# Stepwise replacements in a minibinder against a DUF4157 domain-containing protein

The target is a DUF4157 domain-containing protein from Actinophytocola sp.

Target sequence: MANFEYGKAGRPAQWIILDTGAWGRAEVPGNRIWIAPRTPCDKVYSVAVHEWTHHMQGVVYRTWAEVQRELAPYGGPEMVADCGALLLGATWIRYGCPGRYTTDAAAAILRGERP

Starting binder sequence: VSIIDFADKDFMKKVEEAIKNGETPVINLDLNAASPGGGGSAASRLKRLKRFFRDLKKIIKLLKKFKQ

Folding the sequences together gives this model.
């Protein structure tokens, strides 16, 4: 089920510990991910898995516009990222996870697949 | 800027050194690199990914200790 295909799940990423104005940020598409040093320790894991799901959106789709368009039926890229974060063990989310329909889309994206 | 591979056997030591020197840690994560604890299966990649996120928590704790 959580099978990461080499070409989709294996894209190298750079994690930069730097404050960009938010606790987390990801290029979508791209390979850079930021986590702010001021992020509360009990939320670092949850923020990181949310940003990783965003990174995977950029692996699956070719542009941010495509991500927004294709994920709109699931509640948008932020809610899909929160559902992905919960699948990876997040204990905190900001935008919400609406339910199974969105969670299944997040699972596909985490596998490097289009939902 | 100190660029550190998560697969490096001295990963946390090098991260700590970068923090002590006031450098921004930049960590390369390649899930297809050999894991210290596992093979190349999908389950192994997920386990390595989750370990990386736990290590990020440790890194942030180190940065706060040195008041970055």
């Amino acid at each position: 089920m959580a099978n990461f295909e080499y070409g989709k799940a294996g894209r190298p990423a750079q994690w930069i510990i730097l404050d960009t104005g938010a606790w987390g940020r990801a290029e979508v598409p791209g390979n850079r991910i930021w986590i702010a040093p001021r992020t509360p320790c009990d939320k670092v894991y949850s923020v990181a898995v949310h940003e990783w799901t965003h990174h995977m959106q950029g692996v699956v789709y070719r542009t941010w516009a495509e991500v927004q368009r294709e994920l709109a039926p699931y509640g948008g890229p932020e809610m899909v990222a929160d559902c992905g974060a919960l699948l990876l063990g997040a204990t905190w989310i900001r935008y919400g996870c609406p339910g199974r329909y969105t969670t299944d889309a997040a699972a596909a994206i985490l596998r490097g697949e289009r939902p | 800027v100190s660029i550190i591979d998560f697969a490096d056997k001295d990963f946390m030591k090098k991260v700590e050194e970068a923090i002590k020197n006031g450098e921004t840690p930049v960590i390369n994560l390649d899930l297809n690199a050999a894991s210290p604890g596992g093979g190349g299966s999908a389950a192994s990649r997920l386990k390595r990914l989750k370990r990386f996120f736990r290590d990020l928590k440790k890194i942030i704790k180190l940065l706060k200790k040195f008041k970055q």

All structures and changes in binding described here are computed predictions, not experimental observations.

## Step 1: tyrosine in place of Leu31, arginine in place of Leu63

The pair is predicted to be tolerated, with little change from the starting design. Tyr31, in a binder loop, rests against target Trp52 just as leucine does. In the binder's second helix, Arg63 trades the leucine's contact with target Ile17 for one with Pro37, while binder Ile60 picks up target Ile35. The starting design remains the best design so far.

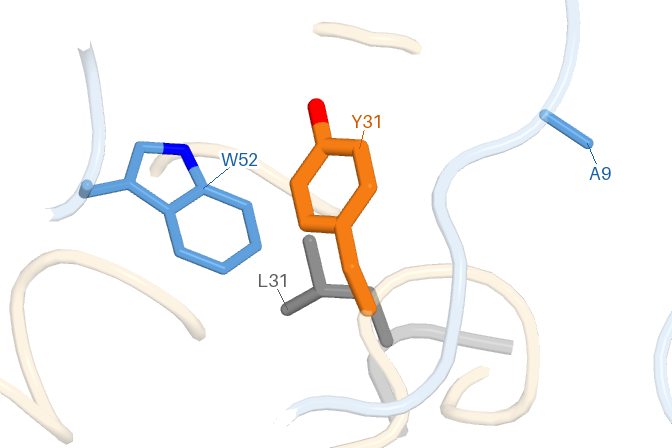
Tyrosine in place of Leu31 near target Ala9 and Trp52, with the old side chain gray, the new one orange and target residues blue. Throughout, dashed lines are the polar contacts of just the one model drawn; a bond that most other predictions lack is treated as absent in the text.

## Step 2: phenylalanine in place of Val26, asparagine in place of Lys50

These replacements are predicted to be severely damaging. Val26, on the binder's second strand, lies against target Gln14 and Ile16, and the helical Lys50 meets target Leu88. The variant has no reliable bound structure, so its contacts cannot be read. Losing a strand-favoring valine for a bulky ring may be the trouble, but asparagine also suits helices poorly. Neither is kept.

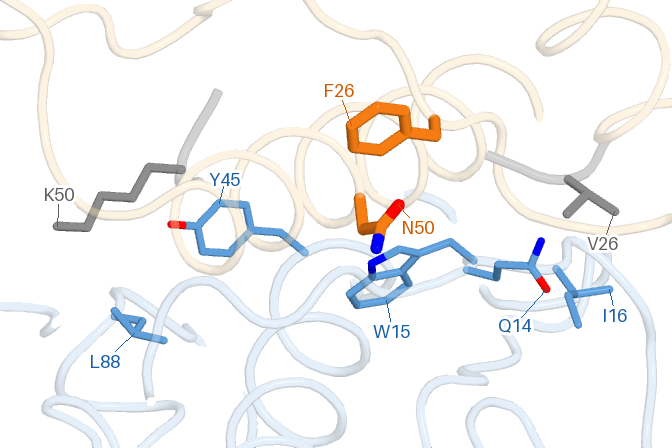
Phenylalanine in place of Val26 and asparagine in place of Lys50, laid onto the earlier design's pose, with target Gln14, Trp15, Ile16, Tyr45 and Leu88.

## Step 3: valine in place of Ile27, methionine in place of Ile60

The prediction for this pair is damaging. Val27 preserves the backbone hydrogen bond to target Trp15, and Met60 adds target Ile17 and Ile35 to the isoleucine's partners, Pro37 and Val44. However, binder Val26 and Asn28 both lose target Gln14, and binder Lys64 loses target Arg38. A loosened strand may outweigh the methionine's longer reach. Both replacements are dropped.

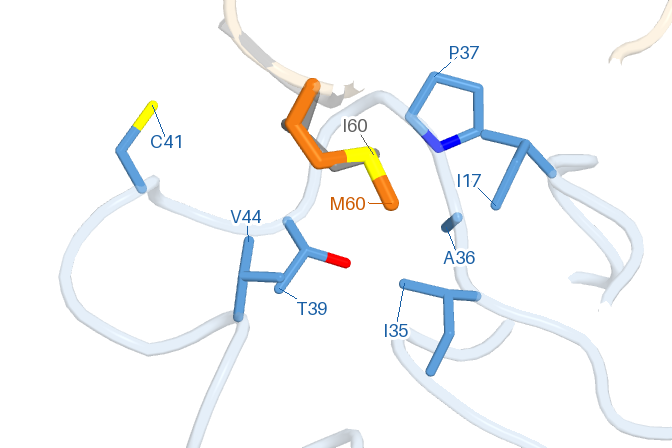
Methionine in place of Ile60, with target Ile17, Ile35, Pro37 and Val44.

## Step 4: serine in place of Ala42, leucine in place of Phe52

Both together are predicted to be tolerated, leaving binding about level. Ala42 sits against target Asn3, whereas serine only grazes target Tyr6. Leu52 maintains the phenylalanine's contact with target Trp15, although binder Leu29 loses its own. An aromatic ring therefore seems dispensable at binder position 52. The starting design stays.

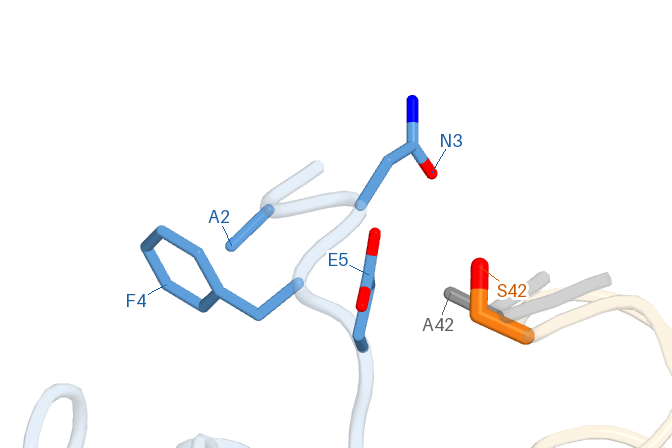
Serine in place of Ala42, beside target Ala2, Asn3, Phe4 and Glu5.

## Step 5: leucine in place of Phe53, phenylalanine in place of Ile60

This combination is predicted to be advantageous. Leu53 holds on to target Tyr45 and Val49 but gives up Trp15, Ala48 and Trp52. Farther along the helix, Phe60 retains target Pro37 and Val44 and extends to Ile17, Ile35 and Ala36. Binder Lys57 shifts from target Val44 to Tyr45, Lys61 leaves target Cys41, and Lys64 exchanges its contact with target Arg38 for a hydrogen bond to the backbone of Pro37.

A broad, rigid ring plausibly fills the nonpolar patch around target Ile35, and the smaller leucine may let the helix settle, though their contributions cannot be separated. The variant becomes the best design so far.

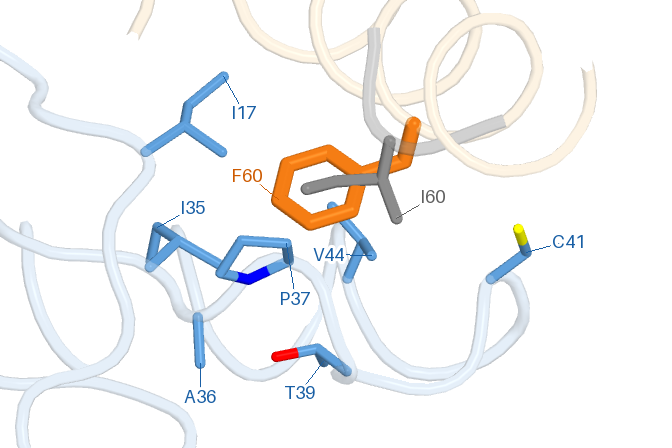
Phenylalanine in place of Ile60, with target Ile17, Ile35, Ala36, Pro37 and Val44.

## Step 6: alanine in place of Ser44, lysine in place of Leu46

Relative to the step 5 design, the pair is predicted to be damaging. Neither serine nor alanine at binder position 44 engages the target consistently, and Lys46 lies against target Leu88, which leucine only brushes. These helix contacts do not explain the loss, and the variant is set aside.

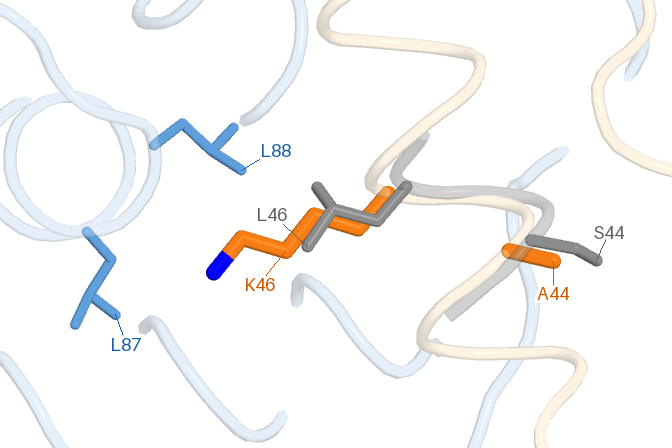
Alanine in place of Ser44 and lysine in place of Leu46, with target Leu87 and Leu88.

## Step 7: alanine in place of Leu49, proline in place of Leu56

A strongly damaging effect is predicted. In the best design so far, Leu49 meets target Trp52 and Leu56 meets target Val44, but the variant yields no trustworthy complex. Alanine removes most of a hydrophobic side chain, and proline, lacking a backbone hydrogen to donate, tends to break helices. Either could be responsible, and both leucines stay.

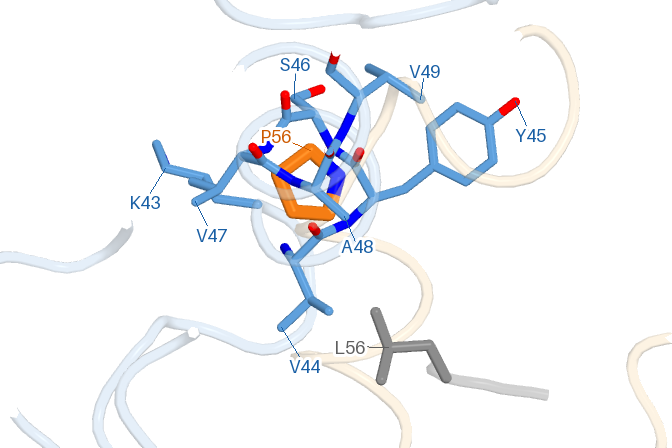
Proline in place of Leu56, laid onto the earlier design's pose, with target Val44, Tyr45, Ala48 and Val49.

## Step 8: tryptophan in place of Phe52, lysine in place of Leu63

The variant's replacements are predicted to be damaging. Trp52 of the binder still contacts target Trp15, and Lys63 keeps target Ile17 and Pro37. Elsewhere, hydrogen bonds disappear from binder Asn32 to the backbone of target Gly10, and from binder Lys64 to that of Pro37. The larger ring may nudge the binder out of position; charge alone is a less persuasive cause, since arginine at 63 is accommodated in step 1. Neither replacement is carried forward.

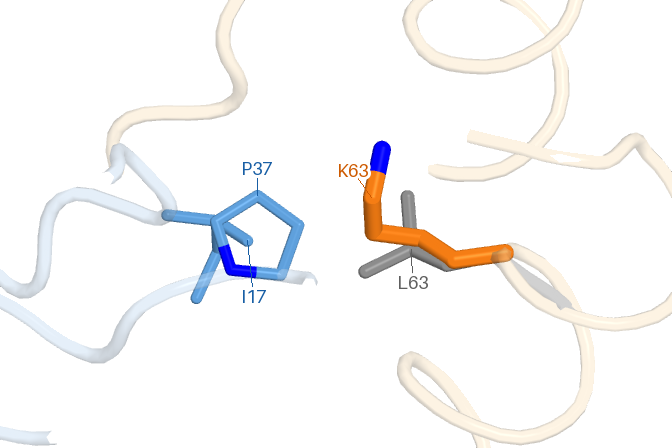
Lysine in place of Leu63, with target Ile17 and Pro37.

## Step 9: isoleucine in place of Pro25, lysine in place of Leu46

Together these are predicted to be advantageous. Like proline, Ile25 lies against target Ile17 and shares a backbone hydrogen bond with it. Lys46 has no lasting target contact, where leucine grazes Leu88. The contacts thus reveal little, but a branched isoleucine generally suits a strand better than proline and may steady the pairing. Lys46 also appears in the damaging step 6 pair, which points toward Ile25 without isolating it. Both join the best design so far.

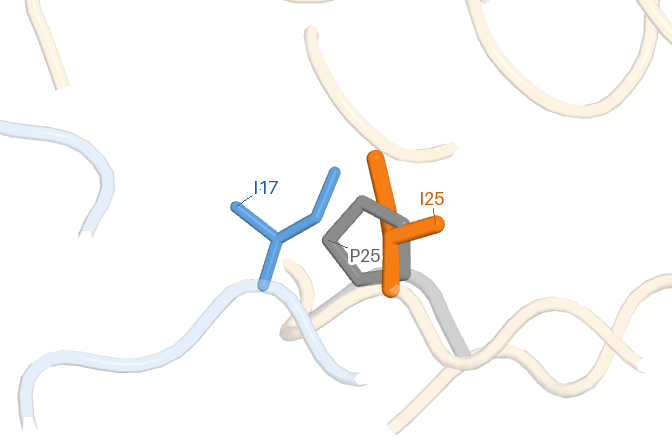
Isoleucine in place of Pro25, beside target Ile17.

## Step 10: tyrosine in place of Asp30, histidine in place of Phe52

Against the step 9 design, this pair is predicted to be damaging. Tyr30 keeps the loop's contact with target Pro12, but His52 falls away from target Trp15. Binder Asn28 gains target Pro12 and Leu53 gains target Trp15, while Leu56 loses target Val44. The smaller, more polar histidine may be a poor partner for the tryptophan ring. The variant is not kept.

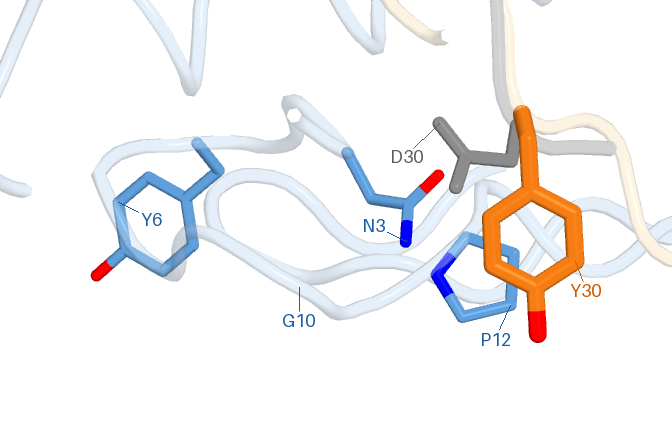
Tyrosine in place of Asp30, with target Asn3, Tyr6, Gly10 and Pro12.

## Step 11: phenylalanine in place of Lys50, glutamate in place of Lys57

These helix replacements are predicted to be tolerated, with no clear gain. Phe50 reaches target Leu88, which Lys50 no longer holds steadily in this design. Glu57 lies against target Tyr45 as lysine does, suggesting a contact through the side chain's carbon stem rather than its charge. The best design so far is unchanged.

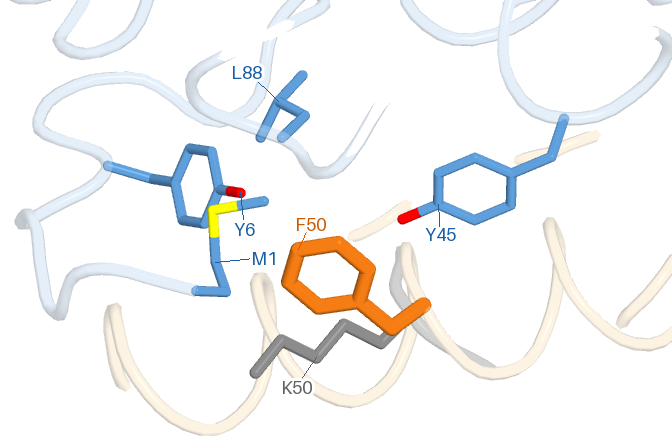
Phenylalanine in place of Lys50, with target Met1, Tyr6, Tyr45 and Leu88.

## Step 12: serine in place of Asp30, isoleucine in place of Leu49

Here the combination is predicted to be heavily damaging. Ser30 loses the aspartate's contact with target Pro12, and Ile49 only skims target Trp52, against which leucine packs. Isoleucine branches closer to the backbone and may not reach the ring as well. With both contacts weakened at once, the blame cannot be divided. Asp30 and Leu49 are retained.

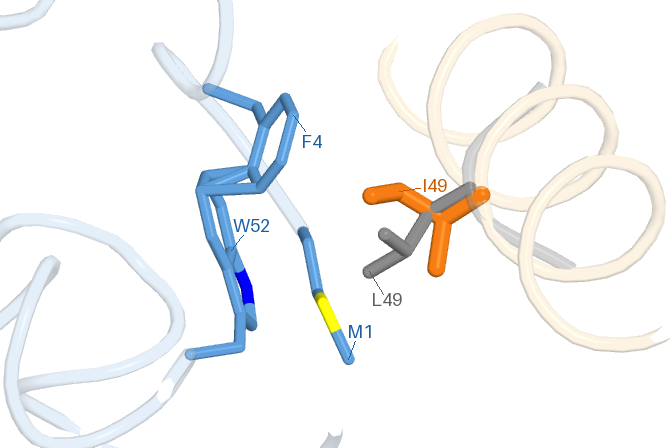
Isoleucine in place of Leu49, with target Met1, Phe4 and Trp52.

## Step 13: tyrosine in place of Phe52, phenylalanine in place of Leu56

The two are predicted to be damaging. Tyr52 stays on target Trp15, and Phe56 adds target Ile17, Ile35 and Ala48 to the leucine's Trp15 and Val44. Binder Leu63 moves from target Ile17 to Pro37. Phe56 may crowd the patch already occupied by Phe60, or the tyrosine's hydroxyl may be poorly placed. The step 9 design stands.

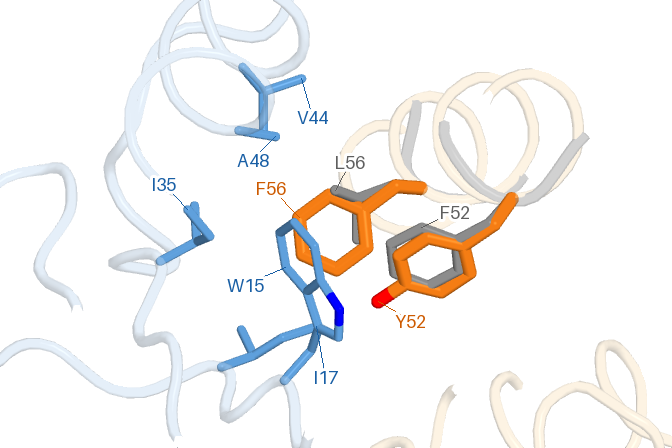
Tyrosine in place of Phe52 and phenylalanine in place of Leu56, with target Trp15, Ile17, Ile35, Val44 and Ala48.

## Step 14: proline in place of Lys9, glutamate in place of Lys57

Predicted binding hardly moves, so the pair counts as tolerated. Binder loop position 9 stays clear of steady target contact with either residue, and Glu57 again meets target Tyr45 despite the reversed charge. Neither replacement is adopted.

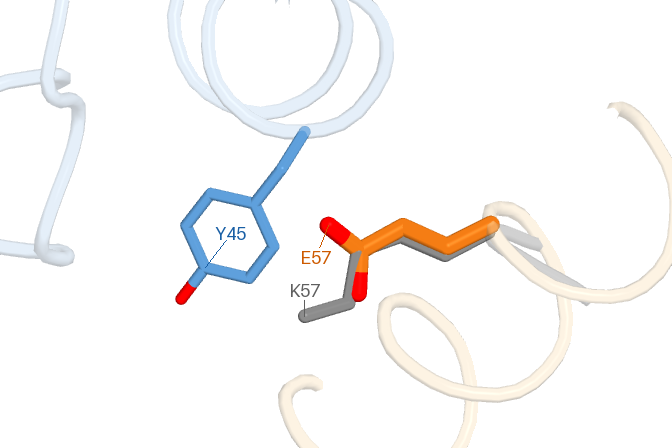
Glutamate in place of Lys57, beside target Tyr45.

## Step 15: proline in place of Ser35, glutamate in place of Lys57

This pairing is predicted to be tolerated and essentially neutral. Neither Ser35 nor Pro35, in a binder loop, holds the target, which probably leaves room for a rigid residue. Glu57 keeps target Tyr45, and binder Leu53 gains target Ala48 without evident benefit. The best design so far stays as it is.

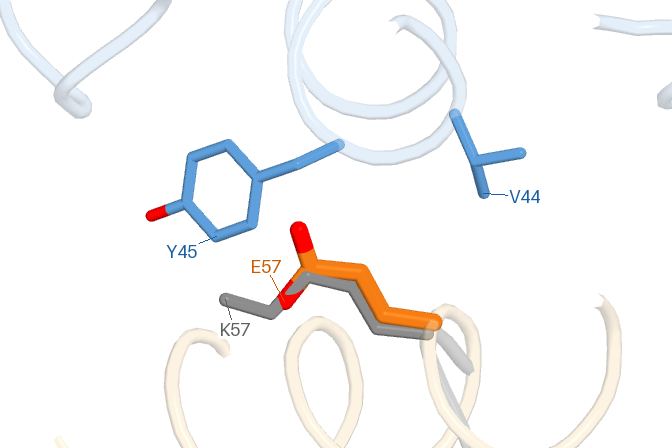
Glutamate in place of Lys57, with target Val44 and Tyr45.

## Step 16: isoleucine in place of Leu53, aspartate in place of Phe60

The replacements are predicted to be very damaging. Leu53 contacts target Tyr45 and Val49, and Phe60 covers the patch around target Ile35, whereas the variant has no dependable binding pose. A short, charged aspartate against that nonpolar surface is the likelier cause, although isoleucine may also fit poorly. Both are discarded.

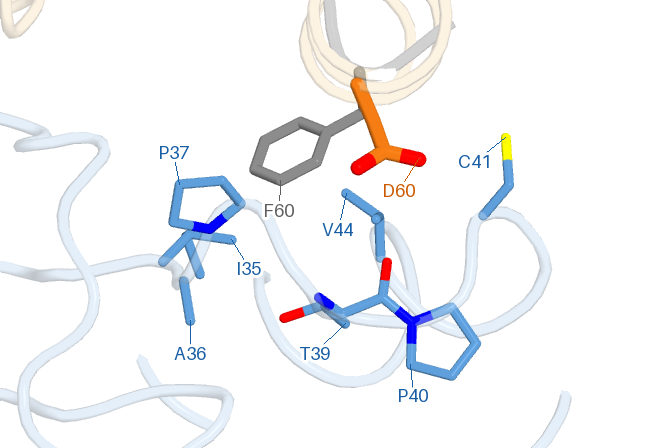
Aspartate in place of Phe60, with target Ile35, Ala36, Pro37 and Val44.

## The final design

The best design overall comes from step 9 and carries Ile25, Lys46, Leu53 and Phe60. Its interface is modelled with confidence, and its predicted binding is far better than that of the starting design.

Final binder sequence: VSIIDFADKDFMKKVEEAIKNGETIVINLDLNAASPGGGGSAASRKKRLKRFLRDLKKIFKLLKKFKQ

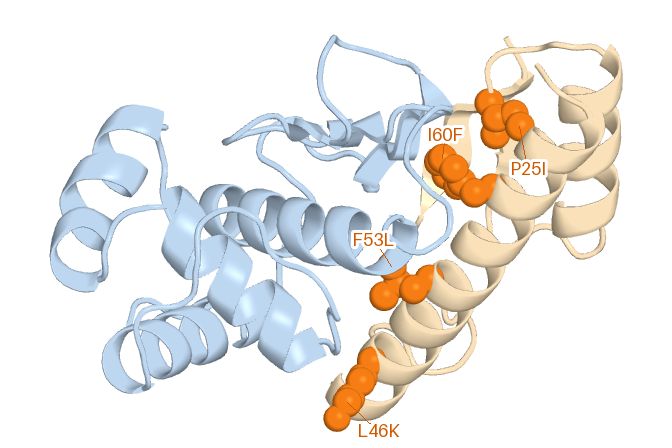
The whole final complex, with the target pale blue, the binder pale orange and side chains that differ from the start as orange spheres.

## What this target wants from a binder

The predictions favor a strand paired with the target's own, backed by a hydrophobic helix face. Binder Ile25, Ile27 and Leu29 make backbone hydrogen bonds with target Ile17, Trp15 and Ala13. Branched, strand-forming residues appear to suit positions 25 to 27, with Asn28 bonding to target Gln14 and Asp30 resting on target Pro12.

On the helix, the favored pattern is Phe60 over target Ile17, Ile35, Ala36, Pro37 and Val44, with leucines at 49 for target Trp52, at 53 for Tyr45 and Val49, and at 56 for Trp15 and Val44. Binder position 52 accepts phenylalanine or leucine against target Trp15. Position 57 takes either charge, and loop positions 9 and 35 accept proline.

Because replacements come in pairs, the warnings are inferences. The predictions disfavor charge at binder position 60, proline within the contacting helix, alanine or isoleucine at 49, added bulk at 26 or 56, and larger or more polar rings at 52. Extra contacts alone do not reliably improve predicted binding.